Side-chain swaps in an antibody Fv against a helix-turn-helix regulator

The target was a helix-turn-helix transcriptional regulator from Sphingomonadaceae, or possibly one domain of it.

Target sequence: MIISQLLDAQPHLTTRECEILECVALGMSAKEIARHVSLAPRTVERYIENMRLKMHARNSAHMVACGVFYGVIHVPS

The binder was an antibody Fv with these starting sequences: VH: QVQLVQSGAEVKKPGASVKVSCKAFGYTFTSHNIHWVRQAPGQGLEWVGWINPQVGVTKYAQKFQGRVTMTRDTSISTAYMELSRLRSDDTAVYYCARADFLSGGRNLAVWGQGTMVTVSS VL: DIQMTQSPSSVSASVGDRVTIACRASQDVDKYVNWYQQRPGKAPQLLIYAANKLQSGVPSRFSGSGSGTDFTLTINSLQPEDFATYYCQQVDSYPLTFGGGTKLEIK

Modelled complex:
């Protein structure tokens, strides 16, 4: 029970979420991301908001920091 | 130019361990995942796992969980894959490959030359 | 695990022909399929990523299509250097599984 509850607190990002998070970490706008992943900009905005909520992040900067901490993305050079 | 150079061929007995190295050149080692993929003689490709060299986080295919350990040494830009309790069906060429940028860490654009590991009694 | 079923397992064709190789995923993998070429004795080389995007340096005679479960690699106007084995790989869900391969023989 307790271990299962701890695992449920950790975010599980889909491949599309990881791809979009990489783009956010590079400072790309929703329009730029949309072109890269072949989605509408509004759909990209929805992914970003849902991912932020899933990761319990206050904003995009916090979300990127979490992504690096969990090893889902890298800090760009 | 981006390049991955692997350690040389190994011959091992069943029950032993092998550790293959993969040295990176021409890019920032910590900014890309390194994947390991193997290919048994005459067979297809099989994904083993990856490591994020920046933070050391790994992901393994379940069939290798408990037998494989992926590590890195960022000071020499080198990734390692160690496979323990070897058996004859572990005989394969083991490749390292670097994931491309903006791929969710999963597009394997640059490959090492491969390391033949032979397990025989 | 997601199974990737490639067909055909081998194909024989002439220079100048158009060849299509199919790959079917056992479940929806969105667009997250890569295609690789492996020449005998060499490491694989990435041709196509995200189902239909051409990797830098790959000739335009290679193209990919599909989404969900059904994917194809097409080689237009085969060249002698295209003799190789081709693999699809889904990269949506772990483990990141490859198809069984398609050996292309040039007559």
């Amino acid at each position: 029970m307790i271990i299962s509850q701890l695992l449920d607190a950790q975010p599980h990002l889909t491949t599309r979420e990881c791809e979009i998070l990489e783009c956010v970490a590079l400072g790309m706008s929703a329009k730029e991301i949309a072109r890269h992943v072949s989605l509408a900009p509004r759909t990209v905005e929805r992914y970003i908001e849902n991912m932020r909520l899933k990761m319990h992040a206050r904003n995009s900067a916090h979300m990127v920091a979490c992504g690096v901490f969990y090893g889902v993305i890298h800090v760009p050079s | 130019q981006v390049q991955l150079v692997q350690s040389g061929a190994e011959v091992k007995k069943p029950g032993a361990s092998v550790k293959v190295s993969c040295k990176a050149f021409g890019y920032t080692f910590t900014s890309h995942n390194i994947h390991w993929v193997r290919q048994a003689p005459g067979q297809g490709l099989e994904w083993v796992g990856w490591i994020n060299p920046q933070v050391g986080v790994t992901k393994y295919a379940q069939k290798f969980q408990g037998r494989v350990t992926m590590t890195r040494d960022t000071s020499i830009s080198t990734a390692y894959m160690e496979l323990s309790r070897l058996r004859s069906d572990d005989t394969a060429v083991y490749y390292c490959a670097r994931a491309d940028f903006l791929s969710g860490g999963r597009n394997l654009a640059v490959w090492g030359q491969g390391t033949m590991v032979t397990v025989s009694s | 695990d997601i199974q990737m079923t490639q067909s055909p397992s081998s194909v024989s064709a002439s220079v100048g022909d158009r060849v299509t190789i199919a790959c079917r995923a056992s479940q929806d993998v969105d667009k997250y399929v890569n295609w690789y070429q492996q020449r005998p004795g060499k490491a694989p080389q990435l041709l196509i990523y995200a189902a239909n995007k051409l990797q830098s340096g790959v000739p335009s005679r290679f193209s990919g299509s599909g989404s969900g479960t059904d994917f194809t690699l097409t080689i237009n106007s085969l060249q002698p250097e295209d003799f190789a084995t081709y693999y699809c790989q889904q990269v949506d869900s772990y483990p990141l599984t490859f198809g069984g391969g398609t050996k292309l023989e040039i007559k």

The site combined a helical face, bearing Thr15, Arg16, Glu19, Glu22 and Leu26, with a loop around His74. At the start, VL CDR1 and CDR3 met the beginning of that helix, VH CDR3 lay along it, and VH CDR1 and CDR2 reached the loop. Numbering is sequential along each chain. Binder residues are marked VH or VL, and unmarked residues belong to the target.

All structures here were modeled, and every binding outcome was predicted from them rather than measured. Each round altered the best design so far, called the baseline, and was compared with it.

1. Swapping VH alanine 99 to glycine, in CDR3, made computed binding go up, and the variant became the baseline. Neither residue had a lasting contact with the target. Nearby, however, VH Phe101 settled against His74 and VH Ser103 gained a hydrogen bond to Glu19, while some packing elsewhere was lost. Removing the methyl group may have let the loop sit more favorably.

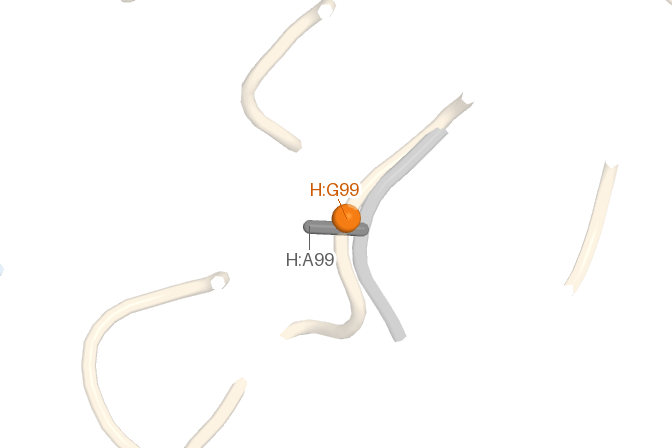
VH alanine 99 to glycine, with the old binder laid onto the new pose, the old side chain gray and the new orange; target residues, blue in close-ups, are too distant to appear. In every panel, a dashed line is a polar contact in that particular model; the discussion ignores those that don't recur across predictions.

2. With VL aspartate 30 changed to arginine, in CDR1, computed binding went down, and the baseline stood. The aspartate had formed a salt bridge with Arg16, whereas the arginine only grazed Tyr47. Losing that charge pair was the likely cost.

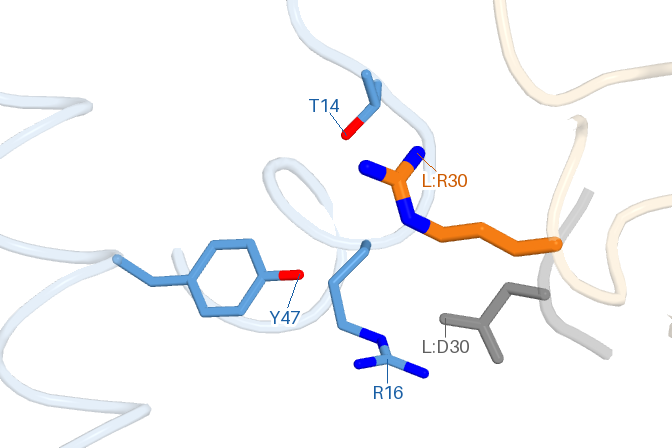
VL aspartate 30 to arginine, with target Thr14, Arg16 and Tyr47.

3. This round paired two CDR3 swaps, VL aspartate 92 to valine and VL serine 93 to aspartate. Computed binding went down sharply, and neither was kept. VL Val92 still hydrogen-bonded to Thr15 through its backbone, but VL Asp93 lost the serine's faint contact with Thr14, and VH CDR2 lost packing against Tyr70 and Gly71. The effects of the two swaps could not be separated.

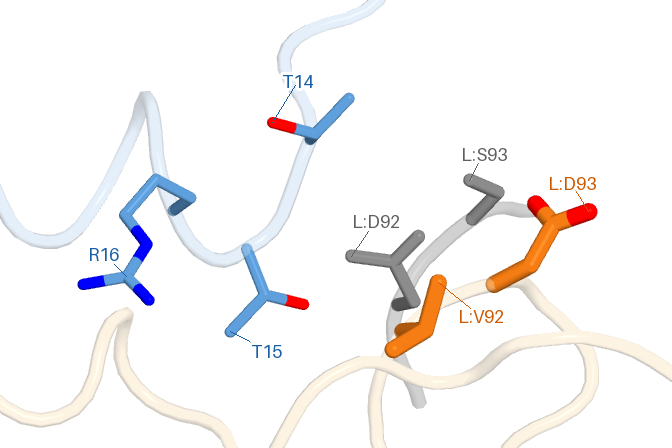
VL aspartate 92 to valine and VL serine 93 to aspartate, with target Thr14, Thr15 and Arg16.

4. Swapping VH serine 103 to isoleucine and VH glycine 104 to alanine, both in CDR3, sent computed binding far down, so the baseline remained. Both original residues had made backbone hydrogen bonds to Glu22, and the serine had also bonded to Glu19. The isoleucine merely brushed Thr15 and Glu19, while the alanine rested on Cys18. Nonpolar contact appeared a poor substitute for hydrogen bonds to these glutamates.

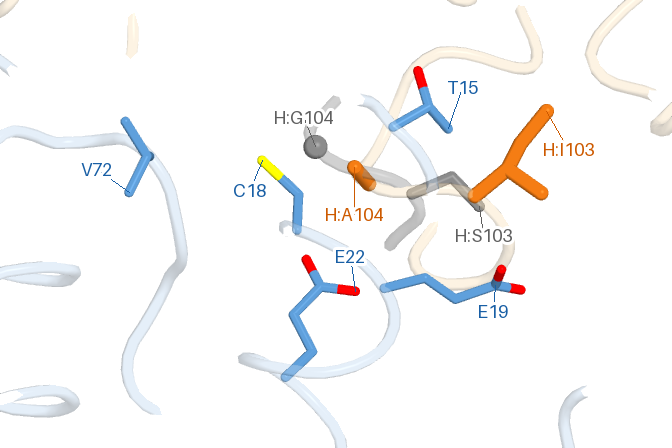
VH serine 103 to isoleucine and VH glycine 104 to alanine, with target Thr15, Cys18, Glu19, Glu22 and Val72.

5. When VL tyrosine 32, in CDR1, was changed to tryptophan, computed binding went down steeply, and the swap was dropped. The new ring still lay against Thr15, Arg16 and Glu19, but the hydrogen bonds to Arg16 and Glu19 disappeared, as did the bond from VH Ser103 to Glu19. A tyrosine hydroxyl can both donate and accept hydrogen bonds, which probably suited these oppositely charged neighbors.

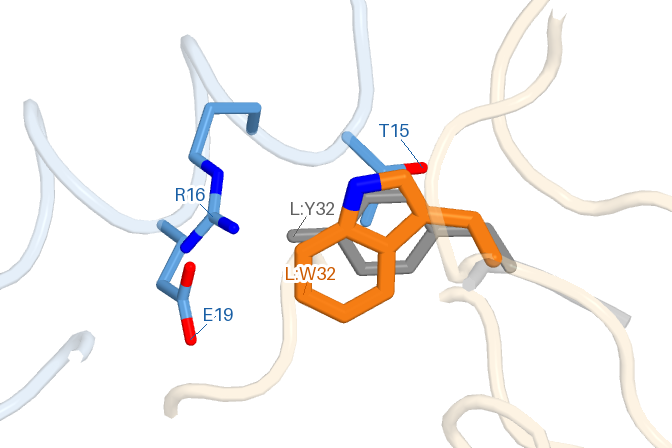
VL tyrosine 32 to tryptophan, with target Thr15, Arg16 and Glu19.

6. The swap of VH glycine 104 to lysine took computed binding far down and was not retained. The glycine backbone had bonded to Glu22, but the variant could not be placed reliably, leaving its contacts unknown. Together with round 4, this suggested that the position had little room for a side chain or needed glycine's backbone freedom.

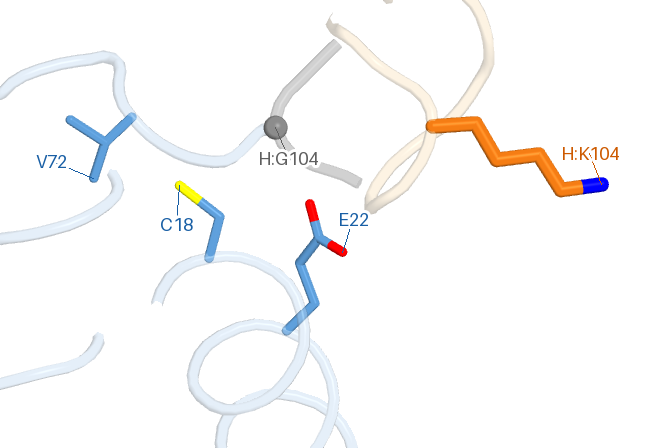
VH glycine 104 to lysine, laid onto the earlier design's pose, with target Cys18, Glu22 and Val72.

7. After VH serine 103 was swapped to threonine, computed binding went down, and serine stayed. Threonine preserved the backbone bond to Glu22 but lost the hydrogen bond and packing with Glu19, despite having its own hydroxyl. Like the isoleucine of round 4, it branches next to the backbone, which may have hindered a close approach to Glu19.

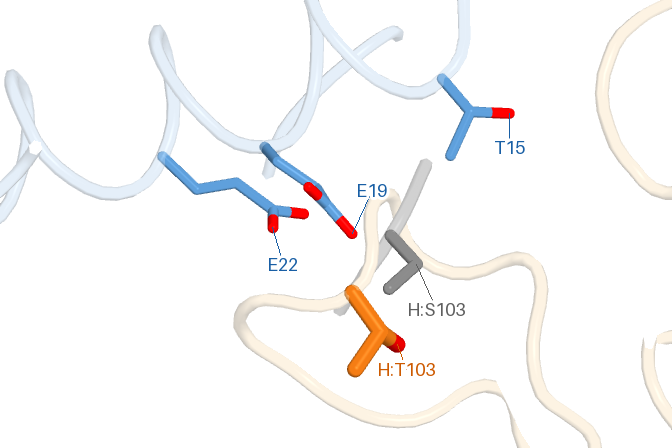
VH serine 103 to threonine, with target Thr15, Glu19 and Glu22.

8. Changing VL aspartate 92 to threonine brought computed binding down, and the baseline held. The main-chain hydrogen bond with Thr15 survived, so direct contacts did not explain the decline. Packing of VH Phe101 on His74 and VH Ser103 on Glu19 was lost. The aspartate may have helped position the binder, or supplied useful negative charge near Arg16.

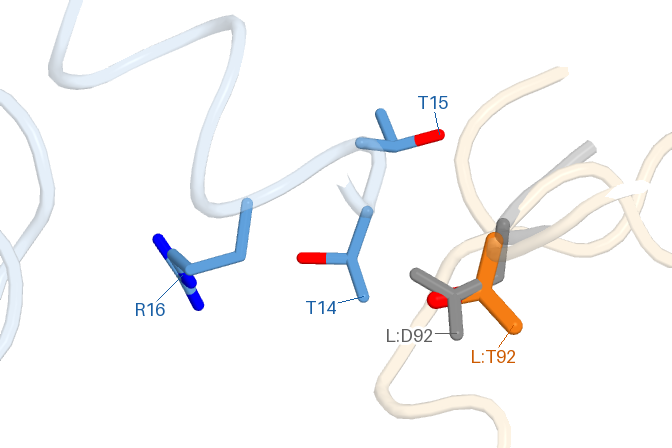
VL aspartate 92 to threonine, with target Thr14, Thr15 and Arg16.

9. Both CDR3 loops were altered, by swapping VH phenylalanine 101 to asparagine and VL aspartate 92 to isoleucine. Computed binding went down by a wide margin, and the pair was discarded. The asparagine did not replace the ring's contact with His74, and the neighboring VH Leu102 and VH Ser103 lost contacts with Glu22. VL Ile92 kept backbone bonding to Thr15 but lacked the aspartate's charge, so either swap could have contributed.

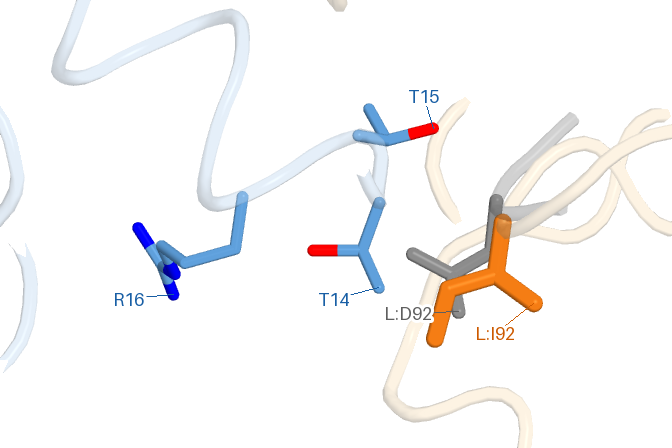
VL aspartate 92 to isoleucine, with target Thr14, Thr15 and Arg16.

10. With VL tyrosine 94 swapped to leucine, in CDR3, computed binding went up, giving a new baseline. The tyrosine had made no stable contact, and the leucine only skimmed His12. Elsewhere, VL Asp92 gained packing on Thr14 and VH Gln54 on His74, while VH Lys59 lost its hydrogen bond to His12. The smaller side chain may have allowed a better overall fit.

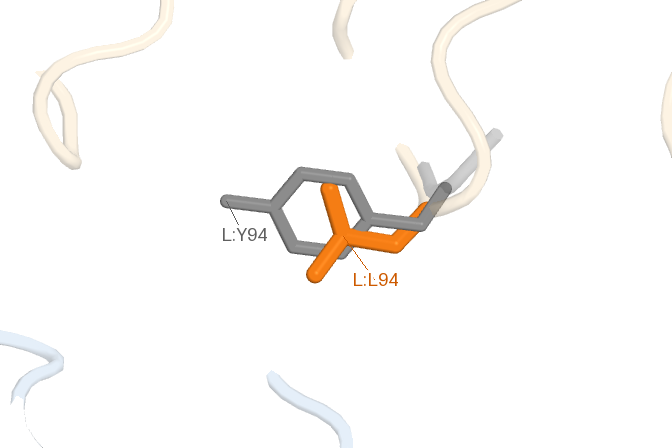
VL tyrosine 94 to leucine, with no target residue near enough to be drawn.

11. Swapping VH aspartate 100 to glycine, in CDR3, left computed binding about level, and the aspartate was retained. Neither residue engaged the target steadily, and no other contacts changed. Unlike the adjacent glycine introduced in round 1, this one brought no evident benefit.

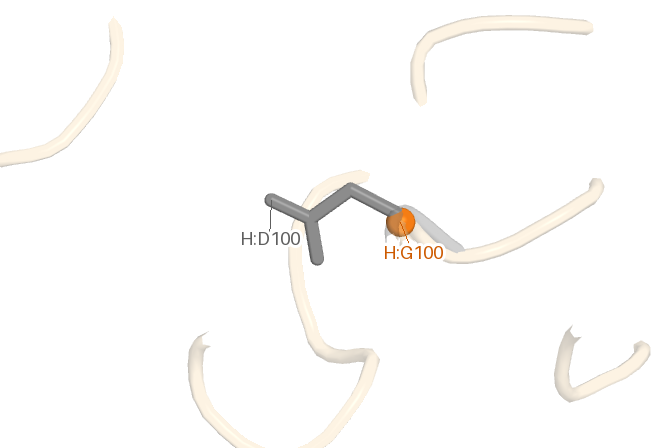
VH aspartate 100 to glycine, with no target residue close enough to show.

12. When VH glycine 56, in CDR2, was changed to tyrosine, computed binding was essentially unchanged, and the swap was not adopted. Like the glycine, the tyrosine found no lasting partner, although VH Phe101 gained contact with Val75. A large ring apparently added little without a surface to rest on.

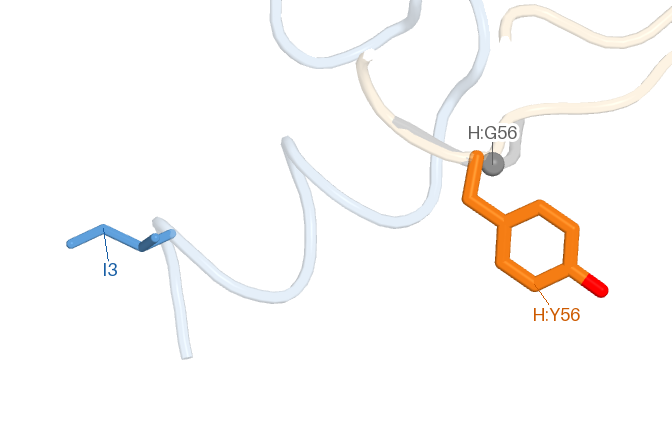
VH glycine 56 to tyrosine, with target Ile3.

13. The swaps of VL lysine 31 to tyrosine, in CDR1, and VL aspartate 92 to leucine together drove computed binding far down, and both were set aside. The tyrosine removed a positive charge beside Arg16, packed against that residue and bonded to the Val37 backbone. The leucine kept the backbone bonds to Thr15 but lost contact with Thr14, and VH Ser103 let go of Glu19. Round 8 made the loss of aspartate a plausible cause, but the tyrosine was not tested alone.

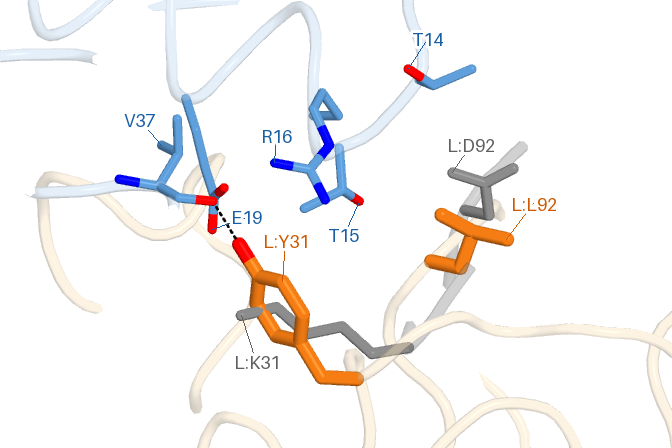
VL lysine 31 to tyrosine and VL aspartate 92 to leucine, with target Thr14, Thr15, Arg16, Glu19 and Val37.

14. On swapping VL aspartate 30 to tyrosine, computed binding went down heavily, so aspartate remained. The tyrosine packed against Arg16 and hydrogen-bonded to it, but could not form the salt bridge. As in round 2, the negative charge seemed to matter, although the contacts did not explain why the drop was larger here.

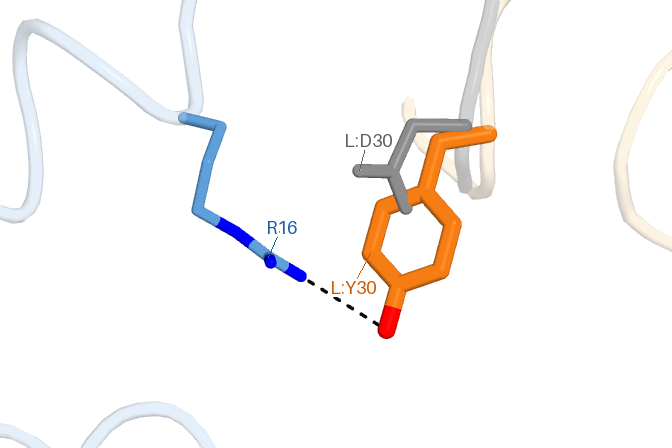
VL aspartate 30 to tyrosine, with target Arg16.

15. Changing VH arginine 106 to aspartate, in CDR3, pushed computed binding far down, and the baseline was kept. The arginine had lain against Thr15 and hydrogen-bonded to both Thr15 and the Leu13 backbone. The variant yielded no dependable model of the complex, so any explanation was tentative, but a short acidic side chain would lack arginine's reach and hydrogen-bond donors.

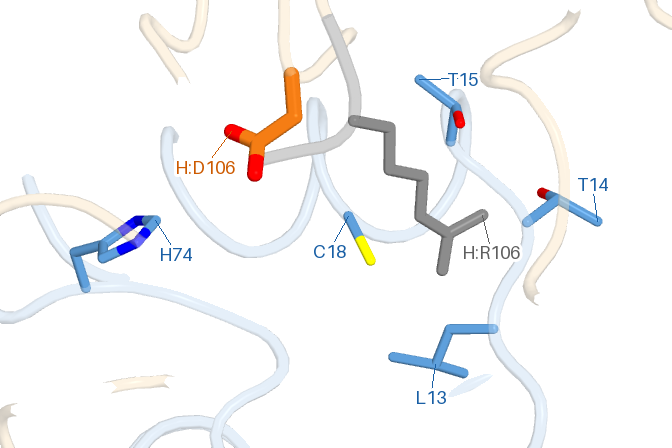
VH arginine 106 to aspartate, laid onto the earlier design's pose, with target Leu13, Thr14, Thr15, Cys18 and His74.

16. After the swap of VL tyrosine 32 to leucine, computed binding went down greatly, and tyrosine stayed. The variant's position on the target was too uncertain for contacts to be read. Leucine, like tryptophan in round 5, lacks a hydroxyl, which supported the idea that the tyrosine's bonds to Arg16 and Glu19 mattered.

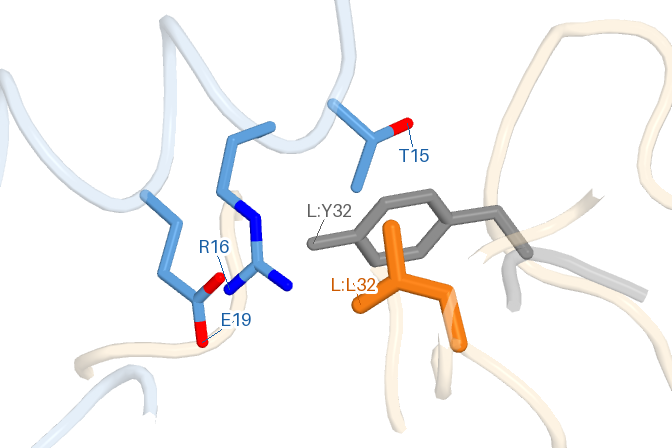
VL tyrosine 32 to leucine, laid onto the earlier design's pose, with target Thr15, Arg16 and Glu19.

17. With VH arginine 106 changed to valine, computed binding went down sharply, and the swap was rejected. Valine still packed against Thr15, but the hydrogen bonds to Leu13 and Thr15 were gone, and VH Ser103 lost its hold on Glu19. Read with round 15, this pointed to a need for a long hydrogen-bond donor.

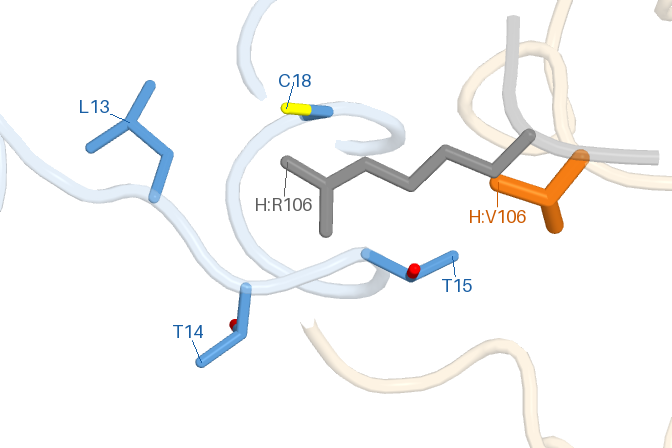
VH arginine 106 to valine, with target Leu13, Thr14, Thr15 and Cys18.

18. This round swapped VH tryptophan 50 to arginine, in CDR2, and VH leucine 102 to phenylalanine, in CDR3. Computed binding went up, and both entered the baseline. The arginine made glancing contact with Gln10 and Gly71, where tryptophan had no steady partner. The phenylalanine kept leucine's packing on Glu22 and also reached Leu26, while VL Asp92 gained a hydrogen bond to the Thr15 backbone. Covering the hydrophobic Leu26 may have helped, but neither swap could be credited alone.

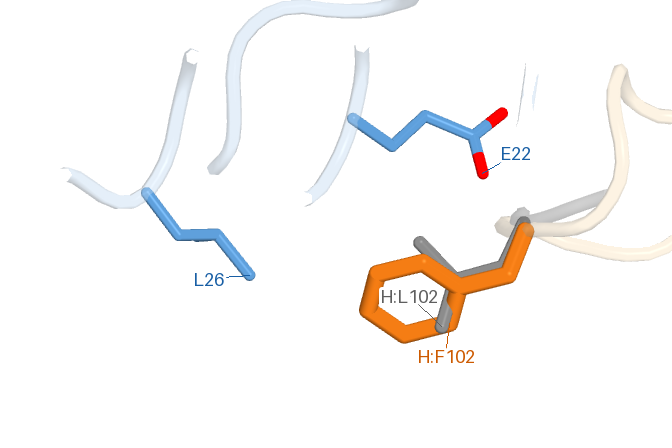
VH leucine 102 to phenylalanine, with target Glu22 and Leu26.

The best design was the product of round 18, and its computed binding was far above that of the start. It carried VH alanine 99 to glycine, VL tyrosine 94 to leucine, VH tryptophan 50 to arginine and VH leucine 102 to phenylalanine.

Final sequences: VH: QVQLVQSGAEVKKPGASVKVSCKAFGYTFTSHNIHWVRQAPGQGLEWVGRINPQVGVTKYAQKFQGRVTMTRDTSISTAYMELSRLRSDDTAVYYCARGDFFSGGRNLAVWGQGTMVTVSS VL: DIQMTQSPSSVSASVGDRVTIACRASQDVDKYVNWYQQRPGKAPQLLIYAANKLQSGVPSRFSGSGSGTDFTLTINSLQPEDFATYYCQQVDSLPLTFGGGTKLEIK

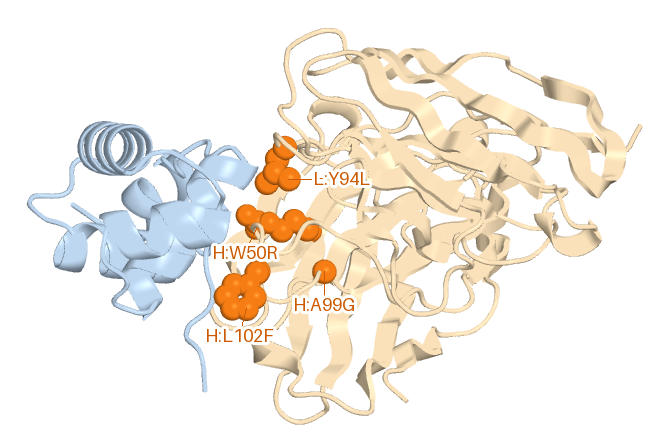
The whole final complex, with the target pale blue, the binder pale orange and side chains that differ from the start as orange spheres.

The predictions favored a binder that matched the polar face of the target's helix. That meant an acidic VL Asp30 opposite Arg16, the ring and hydroxyl of VL Tyr32 at Arg16 and Glu19, and a long donor, VH Arg106, reaching Leu13 and Thr15. Small residues, VH Ser103 and VH Gly104, presented their backbones to Glu22, with the serine also bonding to Glu19. VL Val91 and VL Asp92 held Thr15 through their backbones, and every variant lacking that aspartate fared worse. VH Asn33, VH Asn52 and VH Gln54 held the His74 loop, though no swap tested them.

Predicted gains came from around this polar core: glycine at VH 99, leucine at VL 94, and phenylalanine at VH 102 paired with arginine at VH 50. The predictions argued against removing the acids near Arg16, putting branched or larger side chains at VH 103 and VH 104, or trading the helix's hydrogen bonds for nonpolar contact.